A binder for this site on the Plasmid pRiA4b ORF-3 family protein, from unclassified Caldilineaceae, faces two kinds of chemistry at once. Nonpolar side chains on the target's strands and loops offer surface to bury, while the charged groups and exposed backbone around them need polar partners or access to water. The binder, a helical protein of 64 residues, has to accommodate both.

The target sequence is: MPSTSFLLRVDLQGASPKIWRRFFVPPSITLPELHRVVQAVMGWHRPRSWHFVIRRKCYPDTELMSEGSDMAKVALCSLVGRRGMIFQYICQFEDTWKHRLTLSNDHFDSSKLDVDTMCVAGEGACPPRDVGGIEGYVEFLRAFEDPEHPDHYDILDEFGEDFDRDEFYLDRINASLRALT

The starting binder sequence is: MSKEAEEVLEEFEEAVKKLKSPYAKNYLNIAEQFKKEFGDSPEMLEDLSAMVKSLRKEIKKKKK

In silico complex, binder last:
């Protein structure tokens, strides 16, 4: 069974050092399905809402729309198909997290693989979701990593001592992807 | 393919074997496909190096 996949890269906008994932999906993946994949590869869980921005059009969270919306059936390949194309994914918790998606390869040969989605690379931990967006994450790290910071012990009490800004576990992410089906 | 890329690919394959991952076959096939699609490009080296770092971390955690 021949198959080609879209190889995508997601970058968390504004993160330094970079927080990114590389993964493949079927070109026919719908936008709600892609949302779930991005959540899993990043490590996000249960946002209040989400949307994509592709070619300056907003594709909203179908769970907030009327049942039977045609937008739940929009396939990614009908909207993007050219290597290098960039689009956005935004998810909302208390804070808003913006992501840049890049179509790295539109003909990735996945014919020897027994799955249609898989994370293949990445770096950096997913930030705590309610830390105040990217700007709040910078302040969180300053407090977490400096015992002299006035908020240091409050941050440890709230988030625990075991946060690792460099955490990326490929097997764990791929187990999460398998659990989506 | 450059000597640097070959070394990273060898390190990746070794890490996959040590992890004993249920996804090991897929990771090895992905590395082969990266070699075909990207050659020794900066993207290939970045991705494979990140994978090696991640797998080694996972191996270390399991040994504890």
């Amino acid at each position: 069974m021949p198959s080609t996949s879209f190889l995508l890269r997601v970058d968390l906008q504004g993160a330094s050092p970079k927080i990114w994932r590389r993964f493949f999906v079927p070109p026919s993946i719908t936008l709600p399905e892609l949302h779930r994949v991005v959540q899993a590869v990043m490590g996000w869980h249960r946002p209040r809402s989400w949307h994509f921005v592709i070619r300056r059009k907003c594709y909203p969270d179908t769970e907030l729309m009327s049942e039977g919306s045609d937008m739940a059936k929009v396939a990614l390949c009908s909207l993007v198909g050219r290597r290098g194309m960039i689009f956005q994914y935004i998810c909302q918790f208390e804070d808003t997290w913006k992501h840049r998606l890049t179509l790295s390869n539109d003909h990735f040969d996945s014919s020897k693989l027994d799955v249609d989605t898989m994370c293949v690379a990445g770096e950096g931990a997913c930030p705590p979701r309610d830390v105040g967006g990217i700007e709040g994450y910078v302040e969180f790290l300053r407090a977490f990593e400096d015992p002299e910071h006035p908020d240091h012990y409050d941050i440890l009490d709230e988030f625990g001592e075991d946060f690792d800004r460099d955490e990326f576990y490929l097997d764990r992410i791929n187990a999460s992807l398998r659990a989506l089906t | 393919m450059s000597k640097e890329a070959e070394e990273v690919l060898e390190e990746f394959e070794e890490a996959v074997k040590k992890l004993k991952s249920p996804y090991a076959k897929n990771y090895l096939n992905i590395a082969e496909q990266f070699k075909k699609e990207f050659g020794d490009s900066p993207e290939m080296l970045e991705d494979l190096s990140a994978m090696v770092k991640s797998l080694r971390k996972e191996i270390k955690k399991k040994k504890k």

All structures are computed, and every effect described comes from comparing modelled interfaces rather than from measurement. Each step alters the parent sequence, meaning the best design so far.

At the outset, the binder's second helix and the loop before it lie across target L113, M118, V120 and D171. Its third helix runs from target W20 and R22 to the stretch around F168 and L170.

The first step, Y23K, is predicted to be deleterious. From its place in the binder's loop, the tyrosine rests against target M118, D171, N174, A175 and R178. Lysine keeps only R178 of these and adds a salt bridge to target D114. An exposed ion pair is probably poor compensation for a broad ring that covers several residues at once. The tyrosine stays.

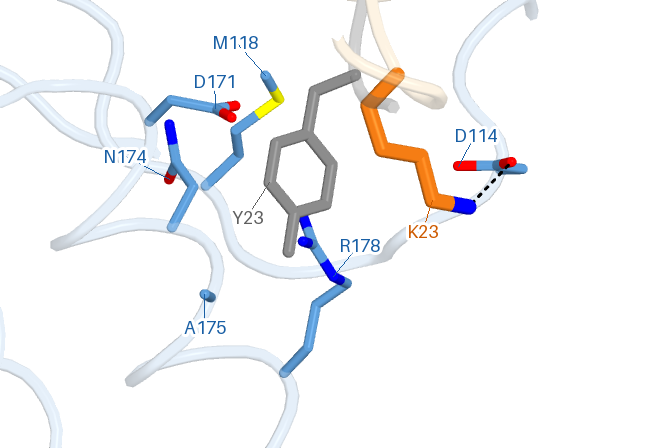
Y23K beside target D114, M118, D171 and R178, with the old side chain gray, the new one orange and target residues blue. Only one of the repeated predictions is pictured each time, with dashes for its possible hydrogen bonds; a bond that most other predictions lack is treated as absent in the text.

A50S, in the third helix, is predicted to be beneficial. Alanine touches target E123, whereas serine lies against target W20 and G122 and forms a hydrogen bond to the G122 backbone. A hydroxyl adds little bulk, and here it seems well placed to satisfy a main-chain polar group. Binder E46 also gains a salt bridge to target K18. A50S enters the parent sequence.

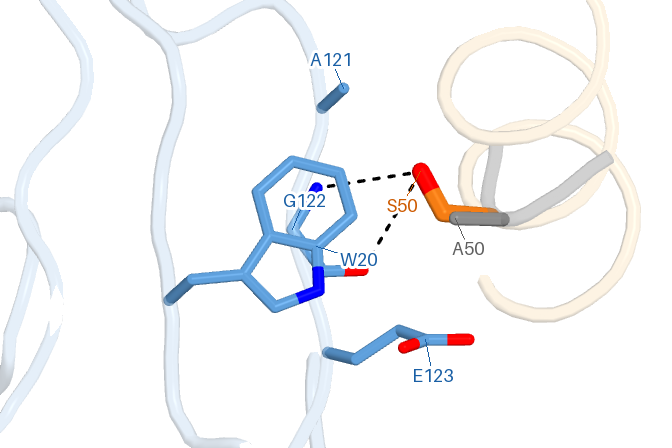
A50S with target W20, A121, G122 and E123.

Together, N29D and M51Q have a deleterious predicted effect. In the second helix, N29 hydrogen-bonds to the backbone of target K112; aspartate loses that bond and leans on target L113. In the third helix, M51 contacts target V120, A121 and L170, of which glutamine retains only A121. The missing amide donor at 29 could be responsible, as could a polar group brought to a nonpolar patch at 51. Neither change is kept.

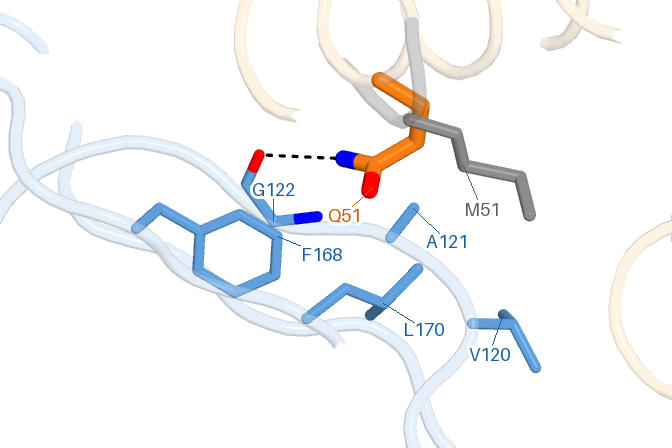
M51Q with target V120, A121 and L170.

The next step combines P22Q with E58G and is predicted to be neutral. The loop proline only grazes target D171, and glutamine finds no lasting partner. Binder E58, in the third helix, lies against target Y169 and D171 and hydrogen-bonds to the backbone from L170 to R172, nearly all of which glycine gives up. Relief of repulsion from D171 might offset the loss, though the paired change obscures the cause. The parent sequence stands.

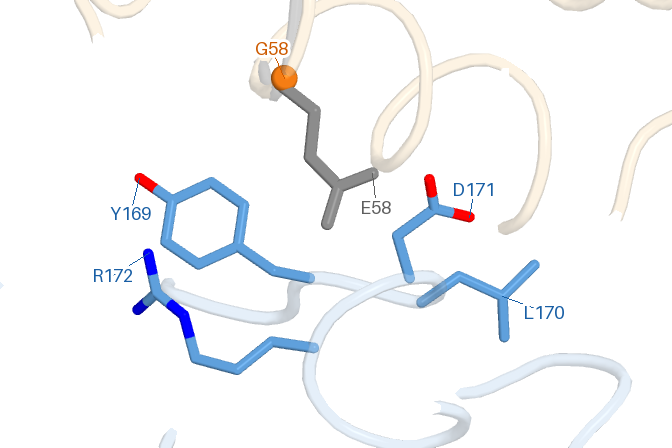
E58G with target Y169, L170, D171 and R172.

Made alone, E58N is predicted to be deleterious. The shorter asparagine still touches target Y169 but makes none of glutamate's backbone hydrogen bonds, and binder E46 loses its salt bridge to target K18. The step containing glycine loses these interactions too without a penalty, so the contacts do not fully explain the difference. Glutamate is retained.

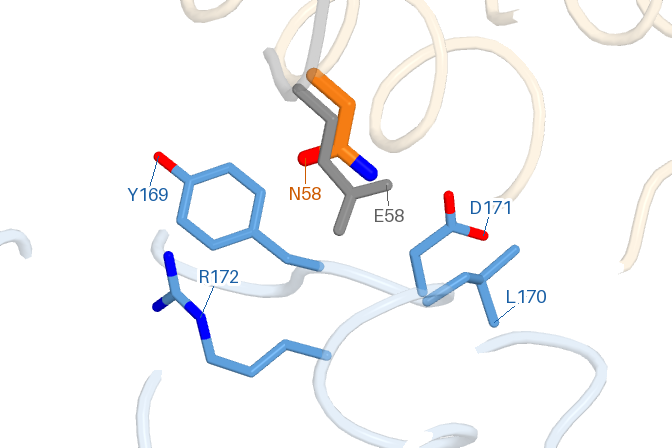
E58N with target Y169, L170, D171 and R172.

For E46I, in the third helix, the prediction is neutral. Glutamate forms salt bridges with target R9 and K18 and rests on W20, but it also sits near the like charge of target E123. Isoleucine keeps just the W20 contact. The attractions and the repulsion may roughly cancel, and the change is not adopted.

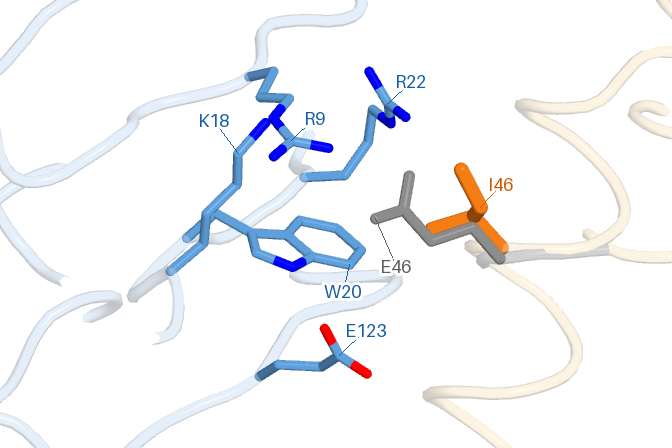
E46I with target R9, K18, W20 and E123.

L19H, in the first helix, is likewise predicted to be neutral. Leucine brushes target D171, while histidine settles against it and forms a hydrogen bond. That aspartate already has partners in binder S21 and Y27, so another may add little. Leucine remains.

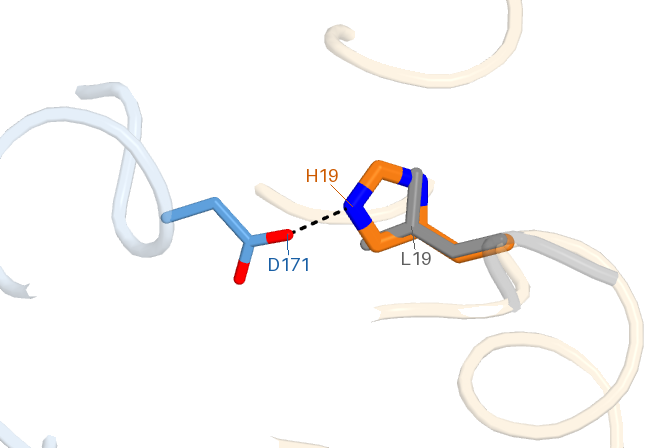
L19H beside target D171.

Shortening the acid at position 46, with E46D, makes no appreciable predicted difference. Aspartate holds none of glutamate's contacts with target R9, K18 or W20. Taken with the isoleucine result, this suggests that the position contributes little overall, despite its salt bridges. The parent sequence keeps E46.

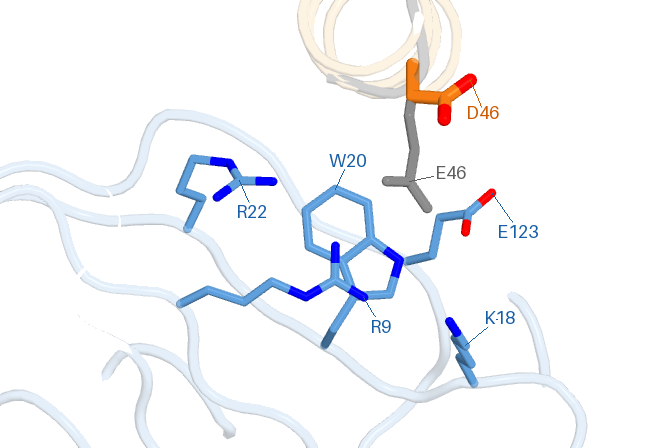
E46D with target R9, K18, W20 and E123.

M44F and D47S, both in the third helix, are jointly predicted to be beneficial. Neither methionine nor phenylalanine at 44 makes lasting contact with the target. At 47, aspartate forms a salt bridge with target R22 and touches A121, whereas serine simply hydrogen-bonds to R22. A small neutral group may be cheaper to remove from water, or phenylalanine may act through the binder's own packing. The two effects cannot be separated, and both changes are carried forward.

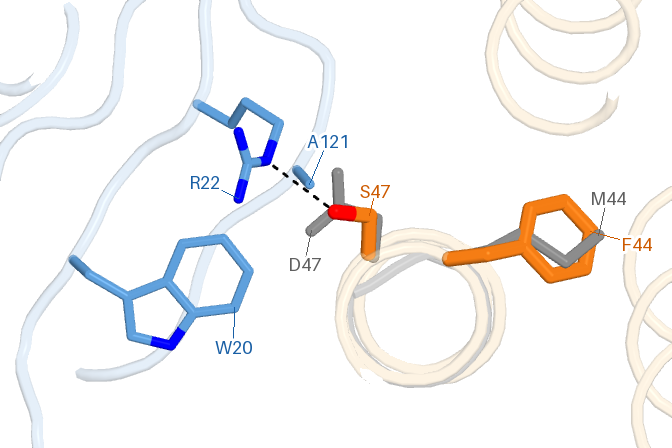
D47S and M44F, shown with target W20, R22 and A121.

The pairing of S50G and E58T is predicted to be strongly deleterious. Glycine gives up serine's contact with target W20 and its hydrogen bond to the G122 backbone. Threonine scarcely reaches target Y169 and D171, against which glutamate lies. Two points of attachment along the third helix thus recede at once, and both new residues are relatively poor helix formers. How the cost divides between them is unknown, and both are discarded.

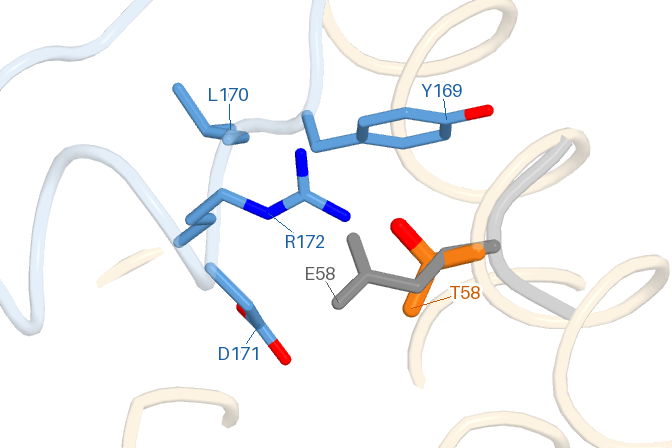
E58T with target Y169, L170, D171 and R172.

M51A is predicted to be beneficial. Methionine presses on target V120, A121 and L170, while alanine only skims V120 and L170. Contacts appear elsewhere, however: binder L19 meets target D171, and binder N26 hydrogen-bonds to the backbone of target D114. A small, helix-favoring residue may let the binder seat better as a whole, a reading compatible with the earlier setback involving the larger, polar glutamine. M51A joins the parent sequence.

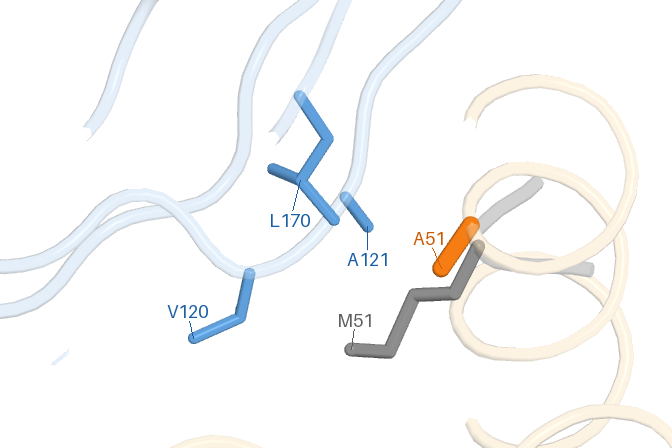
M51A with target V120, A121 and L170.

A neutral prediction follows for N29K. Like asparagine, lysine hydrogen-bonds to the backbone of target K112 and lies against K112 and L113. With those interactions preserved, the added length and charge appear to matter little. The parent sequence is unchanged.

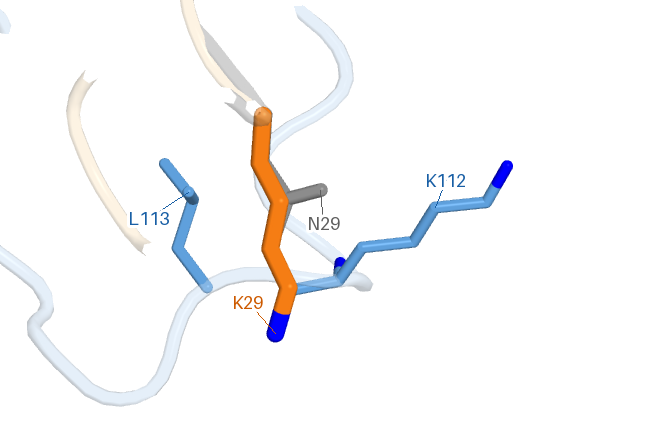
N29K beside target K112 and L113.

I30L, in the second helix, is predicted to bring neither gain nor loss. Both isomers contact target F24, L113, M118 and V120. Leucine also reaches target F108, but binder Y23 loses its packing against target M118 and D171. The patch seems to accept either aliphatic shape, and isoleucine stays.

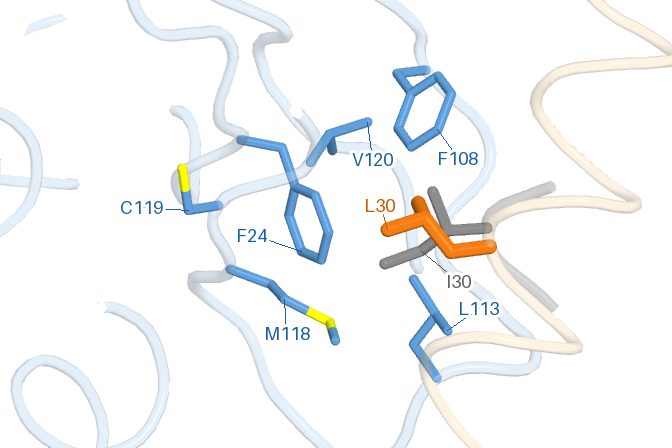
I30L among target F24, F108, L113, M118 and V120.

The change N29Q is predicted to be neutral. Glutamine stays against target K112 and L113 but lacks asparagine's hydrogen bond to the K112 backbone. That bond therefore looks dispensable, and its loss alone is unlikely to explain the result of N29D with M51Q. Asparagine is kept.

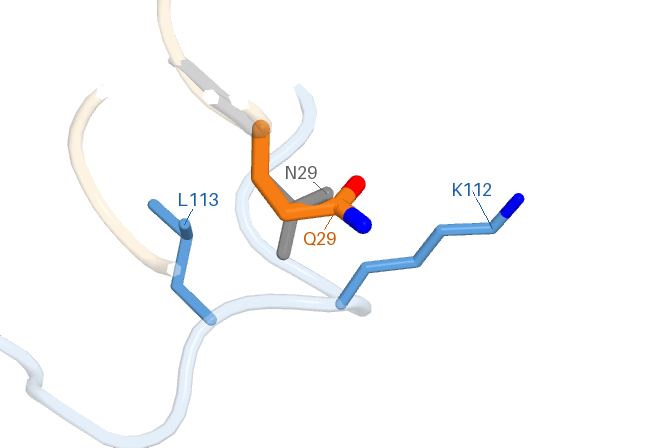
N29Q beside target K112 and L113.

Removing a side chain near the end of the third helix, through K61G, also has a neutral predicted effect. Lysine touches target Y169, and glycine has no persistent contact. Binder K57 and E58 also lie against that tyrosine, which may make this peripheral contact redundant. The change is not taken up.

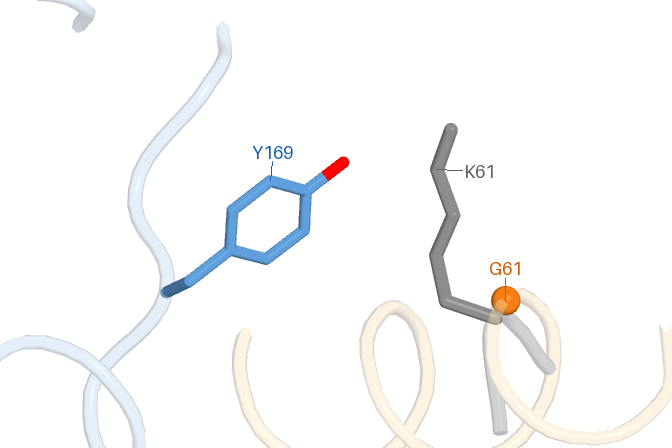
K61G beside target Y169.

With L55I, the predicted outcome is neutral. Leucine and isoleucine both contact target L170 from the third helix, and binder E37 picks up a contact with target F108. The same nonpolar bulk apparently serves with either branching pattern, so leucine stays.

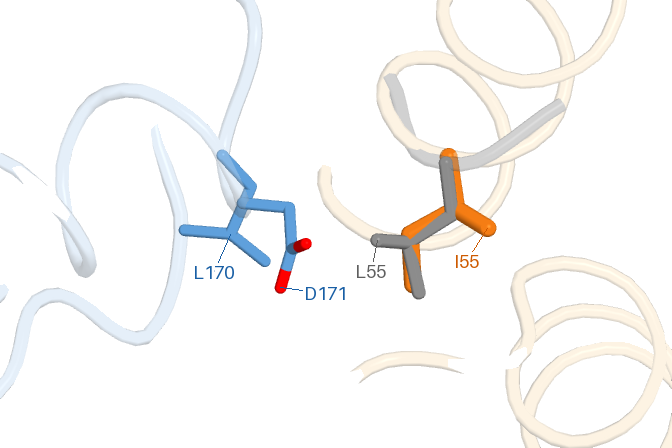
L55I with target L170 and D171.

The best design overall carries M44F, D47S, A50S and M51A, all in the third helix. Its interface is modelled with confidence and is predicted to be far better than the starting one, although actual binding is untested.

The final binder sequence is: MSKEAEEVLEEFEEAVKKLKSPYAKNYLNIAEQFKKEFGDSPEFLESLSSAVKSLRKEIKKKKK

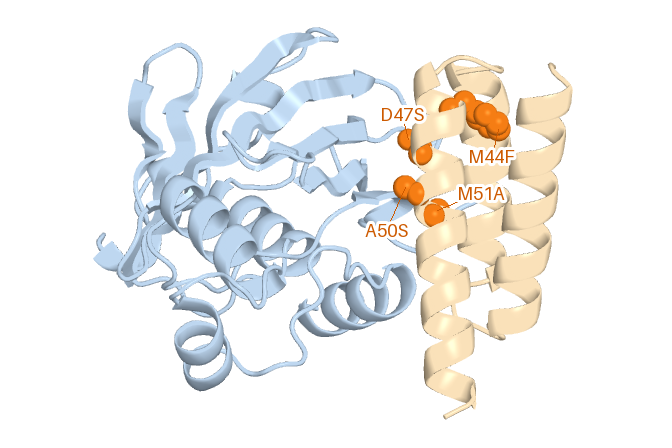
The whole final complex, with the target pale blue, the binder pale orange and the side chains that differ from the start as orange spheres.

For this target, the predictions favor broad aromatic and aliphatic coverage. Binder Y23 spans target M118 and the helix from D171 to R178, and lysine is a poor substitute. Isoleucine or leucine serves at binder position 30, over target L113, M118 and V120, and at 55, against target L170. Binder S21, N26, Y27 and F34 also carry the modelled interface, but their requirements are unexplored.

Where the third helix meets the target's strands, the predictions favor small side chains: serine at 50 to bond to the target G122 backbone, alanine at 51, and serine at 47 facing target R22, the last supported only in company with F44. Glutamate is the best-supported choice at 58, against the target's Y169 to R172 stretch, while binder positions 19, 29, 46 and 61 tolerate some variation. The models argue against asparagine at 58, against pairing G50 with T58 or D29 with Q51, and against assuming that an extra salt bridge or a larger side chain will improve the fit.